Nanobody designs against the dpfgA carrier domain

The target was the carrier domain of the non-reducing polyketide synthase dpfgA from Gibberella zeae.

Target sequence: SDHDQESTALLSLLSEHLNCSQGIPPDTRLGEIGLDSLVAIQLKSDVEKAFGKRLSLDTIDENLTFSDLYRMVLNHD

Starting nanobody, numbered sequentially along the chain: EVQLVESGGGLVQAGGSLRLSCVASGIIYDYDMMAWYRQPPGNERDWVATIIGSTPSYADSVKGRFTVSRDNAKNTLYLQMNSLEPEDTATYYCWDNHNGIWGQGTLVTVSS

Computed backbone of the complex, before any changes:
Amino acid sequence: SDHDQESTALLSLLSEHLNCSQGIPPDTRLGEIGLDSLVAIQLKSDVEKAFGKRLSLDTIDENLTFSDLYRMVLNHD
Amino acid sequence: EVQLVESGGGLVQAGGSLRLSCVASGIIYDYDMMAWYRQPPGNERDWVATIIGSTPSYADSVKGRFTVSRDNAKNTLYLQMNSLEPEDTATYYCWDNHNGIWGQGTLVTVSS
Repeated sequence: SDHDQESTALLSLLSEHLNCSQGIPPDTRLGEIGLDSLVAIQLKSDVEKAFGKRLSLDTIDENLTFSDLYRMVLNHD
Repeated sequence: EVQLVESGGGLVQAGGSLRLSCVASGIIYDYDMMAWYRQPPGNERDWVATIIGSTPSYADSVKGRFTVSRDNAKNTLYLQMNSLEPEDTATYYCWDNHNGIWGQGTLVTVSS
């Protein structure tokens, strides 16, 4: 489905920028898998391009979890 | 208010199988990230499996033995557990990312 494609796209984008070649527990903090300020900028750009969402760099930091990011990107209003 | 209720736990011999269910009492979306965690006696809660849309992922310790799946029409998340080992003994918890909620857990005891 469209949601399967979106899920796969998000995981692919994470794997391009972060150290997450295996399954990621939902409570994994992005800093644990390589997020820093430069990576956050790159990830934001790619996610916004792929999903048409605007994300704040103030909210994308090392303490954000994978589940939080997923909710920010794929939680449809 | 959405609530999650796990069921299907019990006592099983090593090598056996169990199927856990997690029924939601409210709206669960087909794109929701949902997961199973487990808490062995005297230990911290550990991640077991996640399903995102229809795409599953697993902790290394359960790969090839456990299968997570969902039936969105029934608002139900499943965990099929095969080739159970005593180390799988734990209370198993269902978690839903969209609503940020946990179930109350179902106990699985695997005897040798």

All structures and binding effects described here were computed, not measured in a laboratory.

1. The first design made D30S in CDR1, where the aspartate only grazed the target's H3. It came out ahead in the prediction and became the incumbent. Serine made no stable contact, and binder Y31 stopped packing against target L74 and H76, so the contacts do not explain the gain.

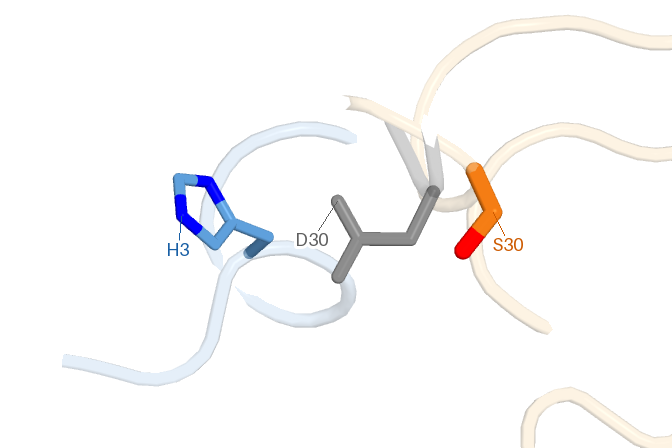
D30S beside target H3, with the old side chain in gray, the new one in orange and target residues in blue. Dashes in these pictures mark polar contacts in a single prediction; a bond that most other predictions lack is treated as absent in the text.

2. Y29S/N97D/H98L changed CDR1 and CDR3. Binder N97 had hydrogen-bonded to the target's S67 backbone and to R71, while Y29 brushed target H3 and H98 brushed target R71 and N75. Predicted affinity fell sharply. D97 formed a salt bridge with R71 and still bonded to S67, though no longer to its backbone; S29 and L98 had no steady partners. Losing the amide's hydrogen-bond donor may have hurt, but the mutations were not separated.

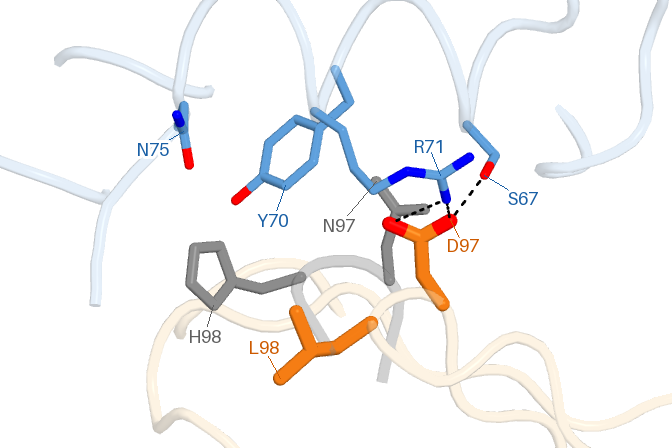
N97D/H98L with target S67, Y70, R71 and N75.

3. Y29E/I52V altered the lightly engaged Y29 and the CDR2 residue I52, which packed against target S7, L11, F66 and Y70. The pair was computed to be unfavorable. E29 made no lasting contact, and V52 reached only Y70. Valine was probably too short to cover this largely hydrophobic patch.

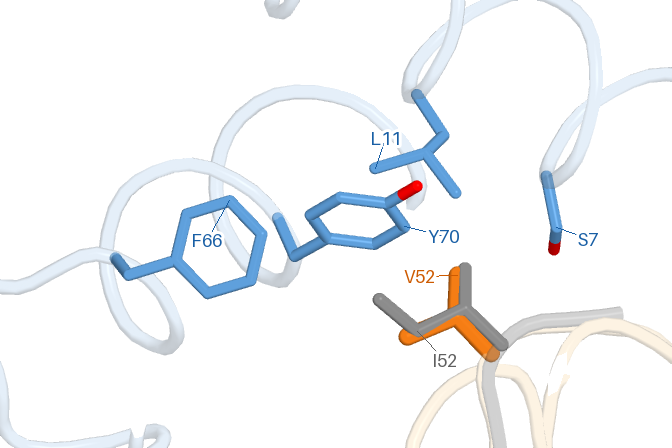
I52V with target S7, L11, F66 and Y70.

4. I52Y, on its own, replaced the isoleucine on that same patch. The design came out behind the incumbent in the prediction. Tyrosine kept the same partners, and binder S54 gained a hydrogen bond to target D4, so the contacts offer no clear cause. A bulky ring may fit less well than a branched aliphatic chain.

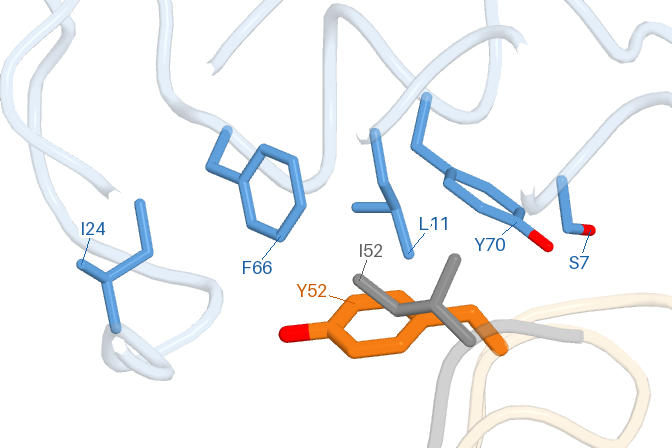
I52Y with target S7, L11, I24, F66 and Y70.

5. M33P replaced the CDR1 methionine that lay against target P26, F66, S67 and Y70. By the model, this design was far less likely to bind. Proline retained only Y70, although binder A35 now met target P26 and binder N97 added a hydrogen bond to S67. The short, rigid ring presumably could not fill the space that methionine had occupied.

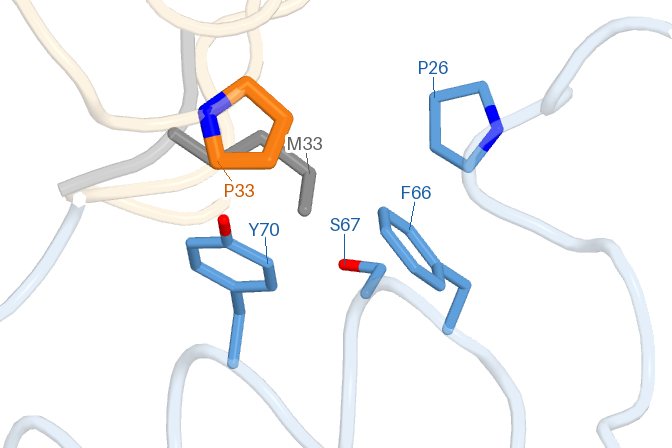
M33P with target P26, F66, S67 and Y70.

6. I52F/N97Y put aromatic rings in place of the isoleucine on the target's L11 and F66 patch and the asparagine bonded to target S67 and R71. It finished far behind in the prediction. The model could not place the binder reliably, so no new contacts could be read. Crowding by either ring is one possible cause.

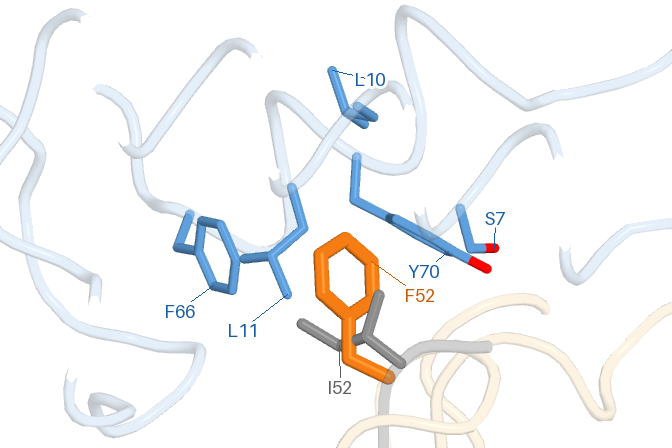
I52F with target S7, L10, L11, F66 and Y70.

7. Y31R/D32S/N97Q combined another replacement of N97 with changes in CDR1. Y31 had packed against target H3 and D4, with a backbone hydrogen bond to S7, while D32 skimmed target S7, Y70 and L74. Predicted affinity fell. R31 kept H3, its backbone bonding to Y70 instead, and S32 had no stable partner. Q97 met Y70 and kept the backbone bond to target R71 but lost S67, suggesting that the longer amide was out of register. Binder Y37 also lost target P26.

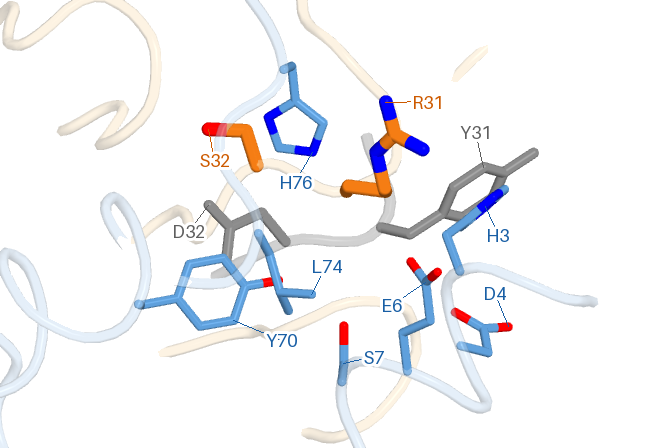
Y31R/D32S with target residues including H3, D4, S7, Y70 and L74.

8. Y31H/M33T/S57Y changed the tyrosine beside target H3 and D4, the methionine against target P26 and Y70, and a CDR2 serine that grazed target G23 and I24. The combination was computed to be strongly unfavorable, and no dependable binding arrangement emerged. Shortening M33 is a plausible cause, though the other mutations may have contributed.

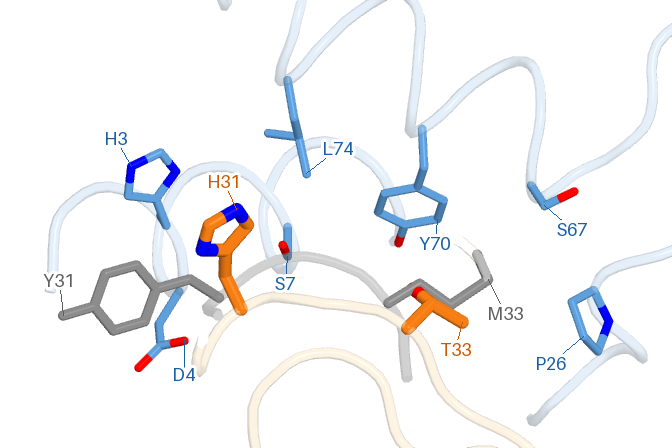
Y31H/M33T with target residues including H3, D4, P26, S67 and Y70.

9. Y31S/S57Q shrank the side chain against target H3 and D4 and lengthened the one near target G23 and I24. Predicted affinity rose, and both mutations joined D30S in the incumbent. The S31 backbone hydrogen-bonded to target Y70, Q57 packed against G23, and binder S30 settled against H3. Glutamine's reach toward the target loop may have helped, but it was not tried alone.

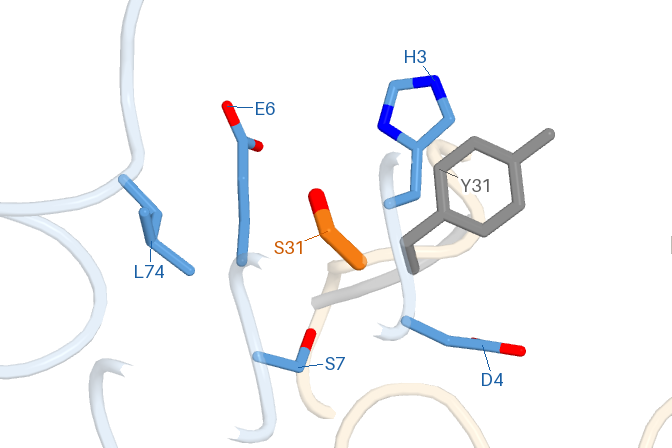
Y31S with target H3, D4, E6, S7 and L74.

10. H98D replaced a CDR3 histidine in glancing contact with target R71, N75 and D77. The model judged it much less likely to bind. Aspartate only brushed target H76. Binder D32 and Y37 gained contacts, but S30, M33 and W47 lost their packing with target H3, S67 and I24, respectively. Repulsion from D77 may have shifted the binder.

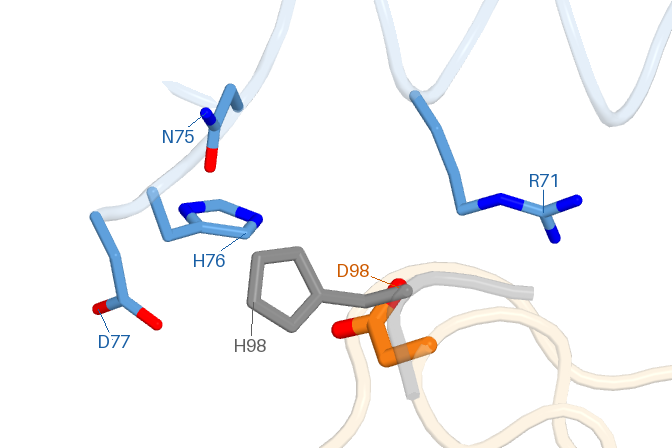
H98D with target R71, N75, H76 and D77.

11. G53R added a long, charged side chain in CDR2, where glycine had scarcely met target D4 and S7. Predicted affinity dropped steeply. Arginine formed a salt bridge with D4 and lay against target H3 and S7, but binder S30, M33 and T55 lost target H3, S67 and L11, respectively. Making room for it probably disturbed the surrounding fit.

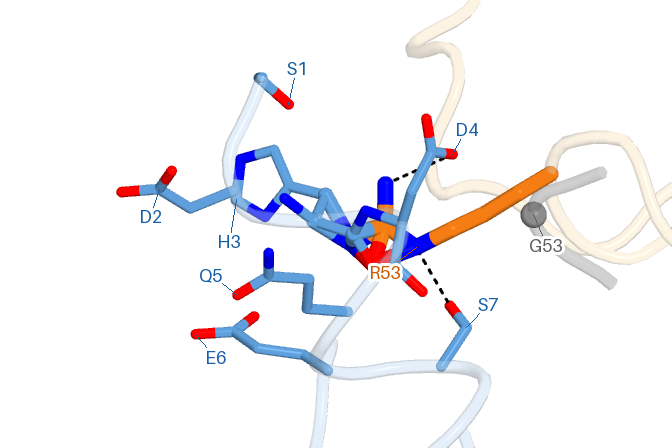
G53R with the target stretch from S1 to S7.

12. M33F exchanged the methionine against target P26, F66, S67 and Y70 for an aromatic residue. It came out far behind in the prediction. Phenylalanine kept all those partners, and binder D32 and H98 gained contacts with target H3 and N75, which leaves the loss unexplained. Methionine's flexibility may let it follow a surface that a flat ring cannot.

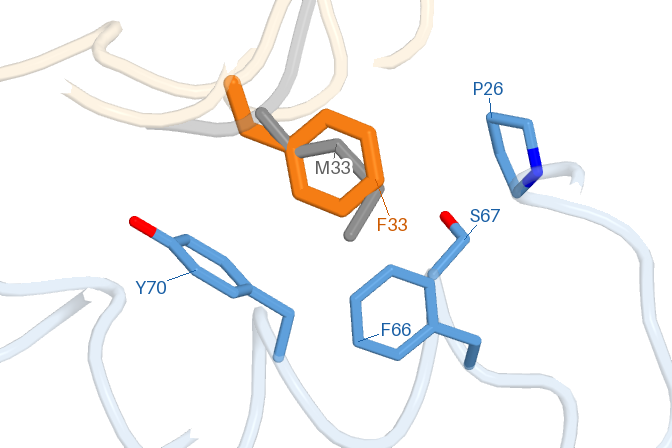
M33F with target P26, F66, S67 and Y70.

13. S30L/S54Y/N97L replaced a serine resting on target H3, a serine grazing target D4, and the asparagine bonded to target S67 and R71. The set was computed to be highly unfavorable. L30 lost H3, while Y54 packed against D4 and bonded to it through the backbone. L97 lay against S67 and Y70 but kept only its backbone hydrogen bond to R71, and binder W95 lost S67. The missing side-chain hydrogen bonds at 97 were a likely cost.

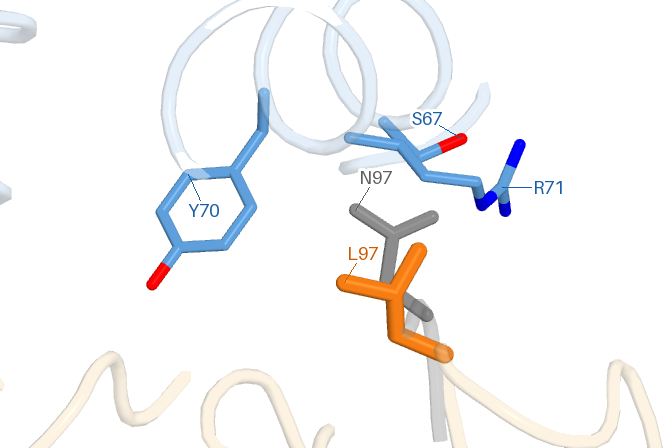
N97L with target S67, Y70 and R71.

14. In D32S/H98R/G100E, only the original H98 had touched the target, lightly, at R71, N75 and D77; D32 and G100 had no steady partners. The design was more likely to bind, by the model, and became the incumbent. S32 packed against target L74, R98 hydrogen-bonded to N75, and E100 formed a salt bridge with R71. Binder I52 also regained target S7. Better charge matching along CDR3 is a reasonable explanation, although no single mutation can take the credit.

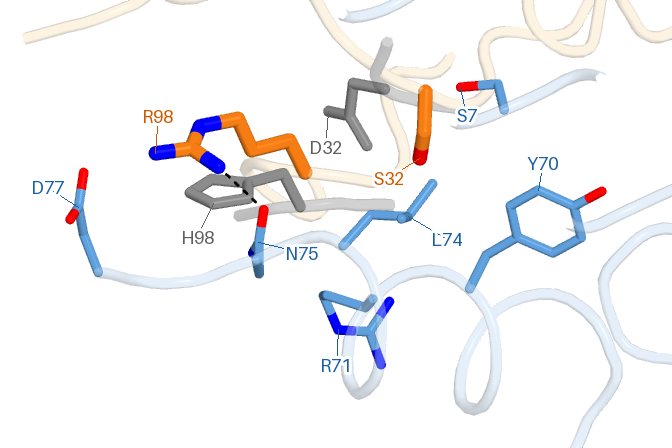
D32S/H98R with target S7, Y70, R71, L74, N75 and D77.

15. Y29F/S30D/Y58F removed the hydroxyls from tyrosines that skimmed target D77 and G23, and restored aspartate where serine met target H3. Predicted affinity was essentially unchanged, and the incumbent stayed. D30 kept H3, F29 had no stable contact, and F58 grazed target Q22. These positions appeared tolerant in this background.

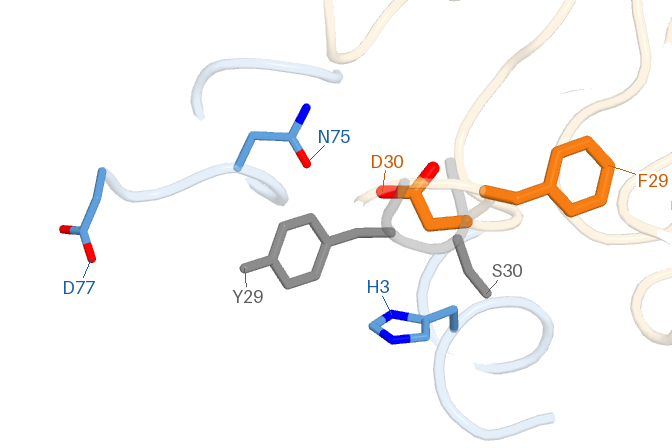
Y29F/S30D with target H3, N75 and D77.

16. S31Y restored the starting tyrosine in place of a serine that by now made no steady target contact. It came out level in the prediction and was not kept. Tyrosine only brushed target D4, suggesting that this side chain mattered little in the incumbent.

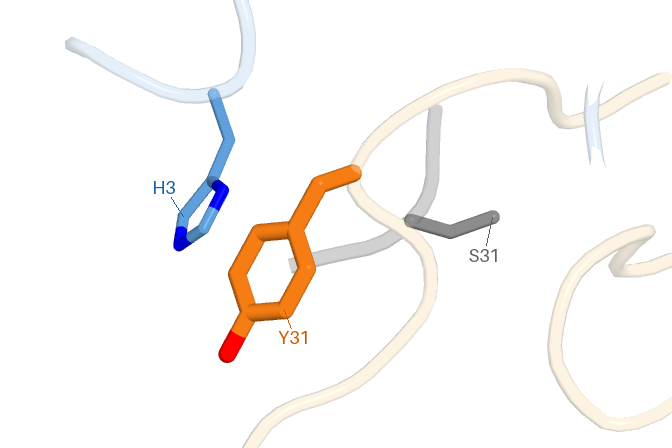
S31Y with target H3.

17. Y58F/N97L/E100D changed the tyrosine near target G23, the asparagine bonded to target S67 and R71, and the glutamate paired with R71. The model found it less likely to bind. D100 preserved the salt bridge, and F58 had no lasting contact. L97 packed against target P26, S67 and Y70 without asparagine's side-chain bonds. Binder Y37 gained target D27, but M33 lost S67 and I52 lost F66 and Y70, so leucine may have displaced the central packing.

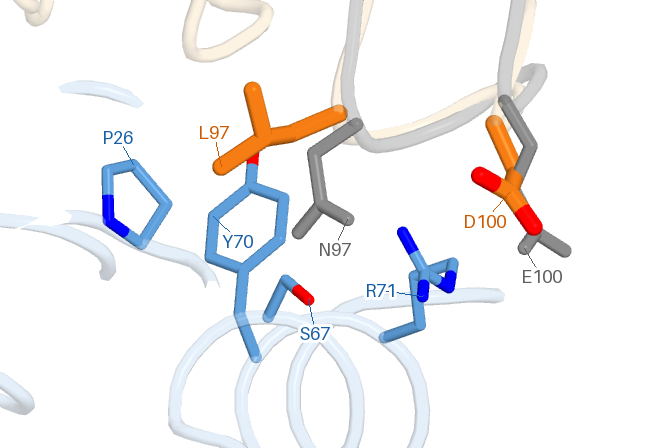
N97L/E100D with target P26, S67, Y70 and R71.

18. Y29W/S54K/Y58K altered residues with only faint contacts: Y29 with target D77, S54 with target D4 and T8, and Y58 with target G23. The set was computed to be neutral, leaving the incumbent in place. K54 lay against D4 without a salt bridge, K58 still grazed G23, and W29 found no steady partner. These positions probably lay too far toward the rim to matter much.

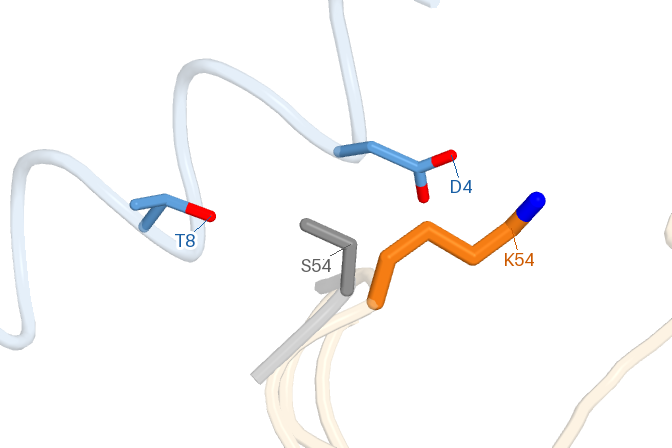
S54K with target D4 and T8.

19. S32H/I52M/N97D replaced the serine against target L74, the isoleucine spanning target S7, L11, F66 and Y70, and the asparagine bonded to target S67 and R71. Predicted affinity fell. H32 merely brushed target D77, and M52 kept only F66 and Y70. D97 gained a salt bridge with R71 but lost the bond to the S67 backbone. Binder T55 and Q57 also lost their contacts with target L11 and C20. The new charge pair apparently could not offset these losses.

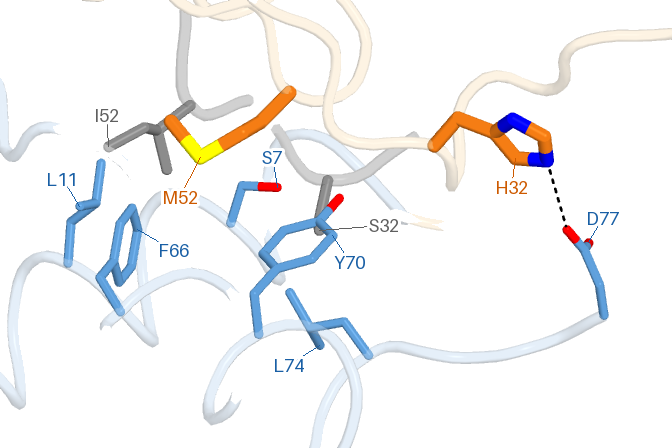
S32H/I52M with target S7, L11, F66, Y70, L74 and D77.

The best design overall was design 14, carrying D30S/Y31S/D32S/S57Q/H98R/G100E. It came out far ahead of the starting nanobody in the prediction, with a confidently modelled interface.

Final sequence: EVQLVESGGGLVQAGGSLRLSCVASGIIYSSSMMAWYRQPPGNERDWVATIIGSTPQYADSVKGRFTVSRDNAKNTLYLQMNSLEPEDTATYYCWDNRNEIWGQGTLVTVSS

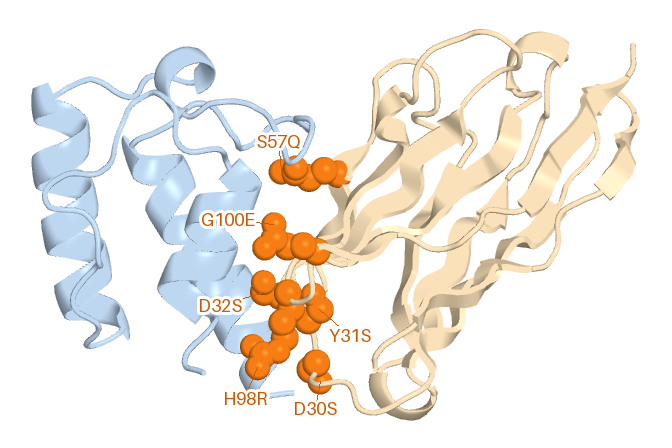
The final complex, with the target in pale blue, the binder in pale orange and side chains that differ from the start as orange spheres.

The predictions favor medium-sized, nonaromatic hydrophobic side chains over target F66 and Y70: methionine at binder position 33 and isoleucine at 52. Beside them, they favor asparagine at 97, bonding to target R71 and the S67 backbone. Every design that replaced it fell behind, though each also carried other mutations. Binder Y37, W47 and W95 packed around target P26, and binder R70 and N72 engaged target D4, but none of these was varied.

Around this core, the favored combination has serine at 32 against target L74, glutamine at 57 reaching target G23 and the C20 backbone, arginine at 98 toward target N75, and an acidic residue at 100 paired with target R71. Binder positions 29, 30, 31, 54 and 58 appear more permissive. The predictions argue against proline or phenylalanine at 33, aromatic or shorter side chains at 52, arginine in place of G53, and aspartate at 98. They also disfavor gaining a salt bridge at the expense of the existing packing and hydrogen bonds.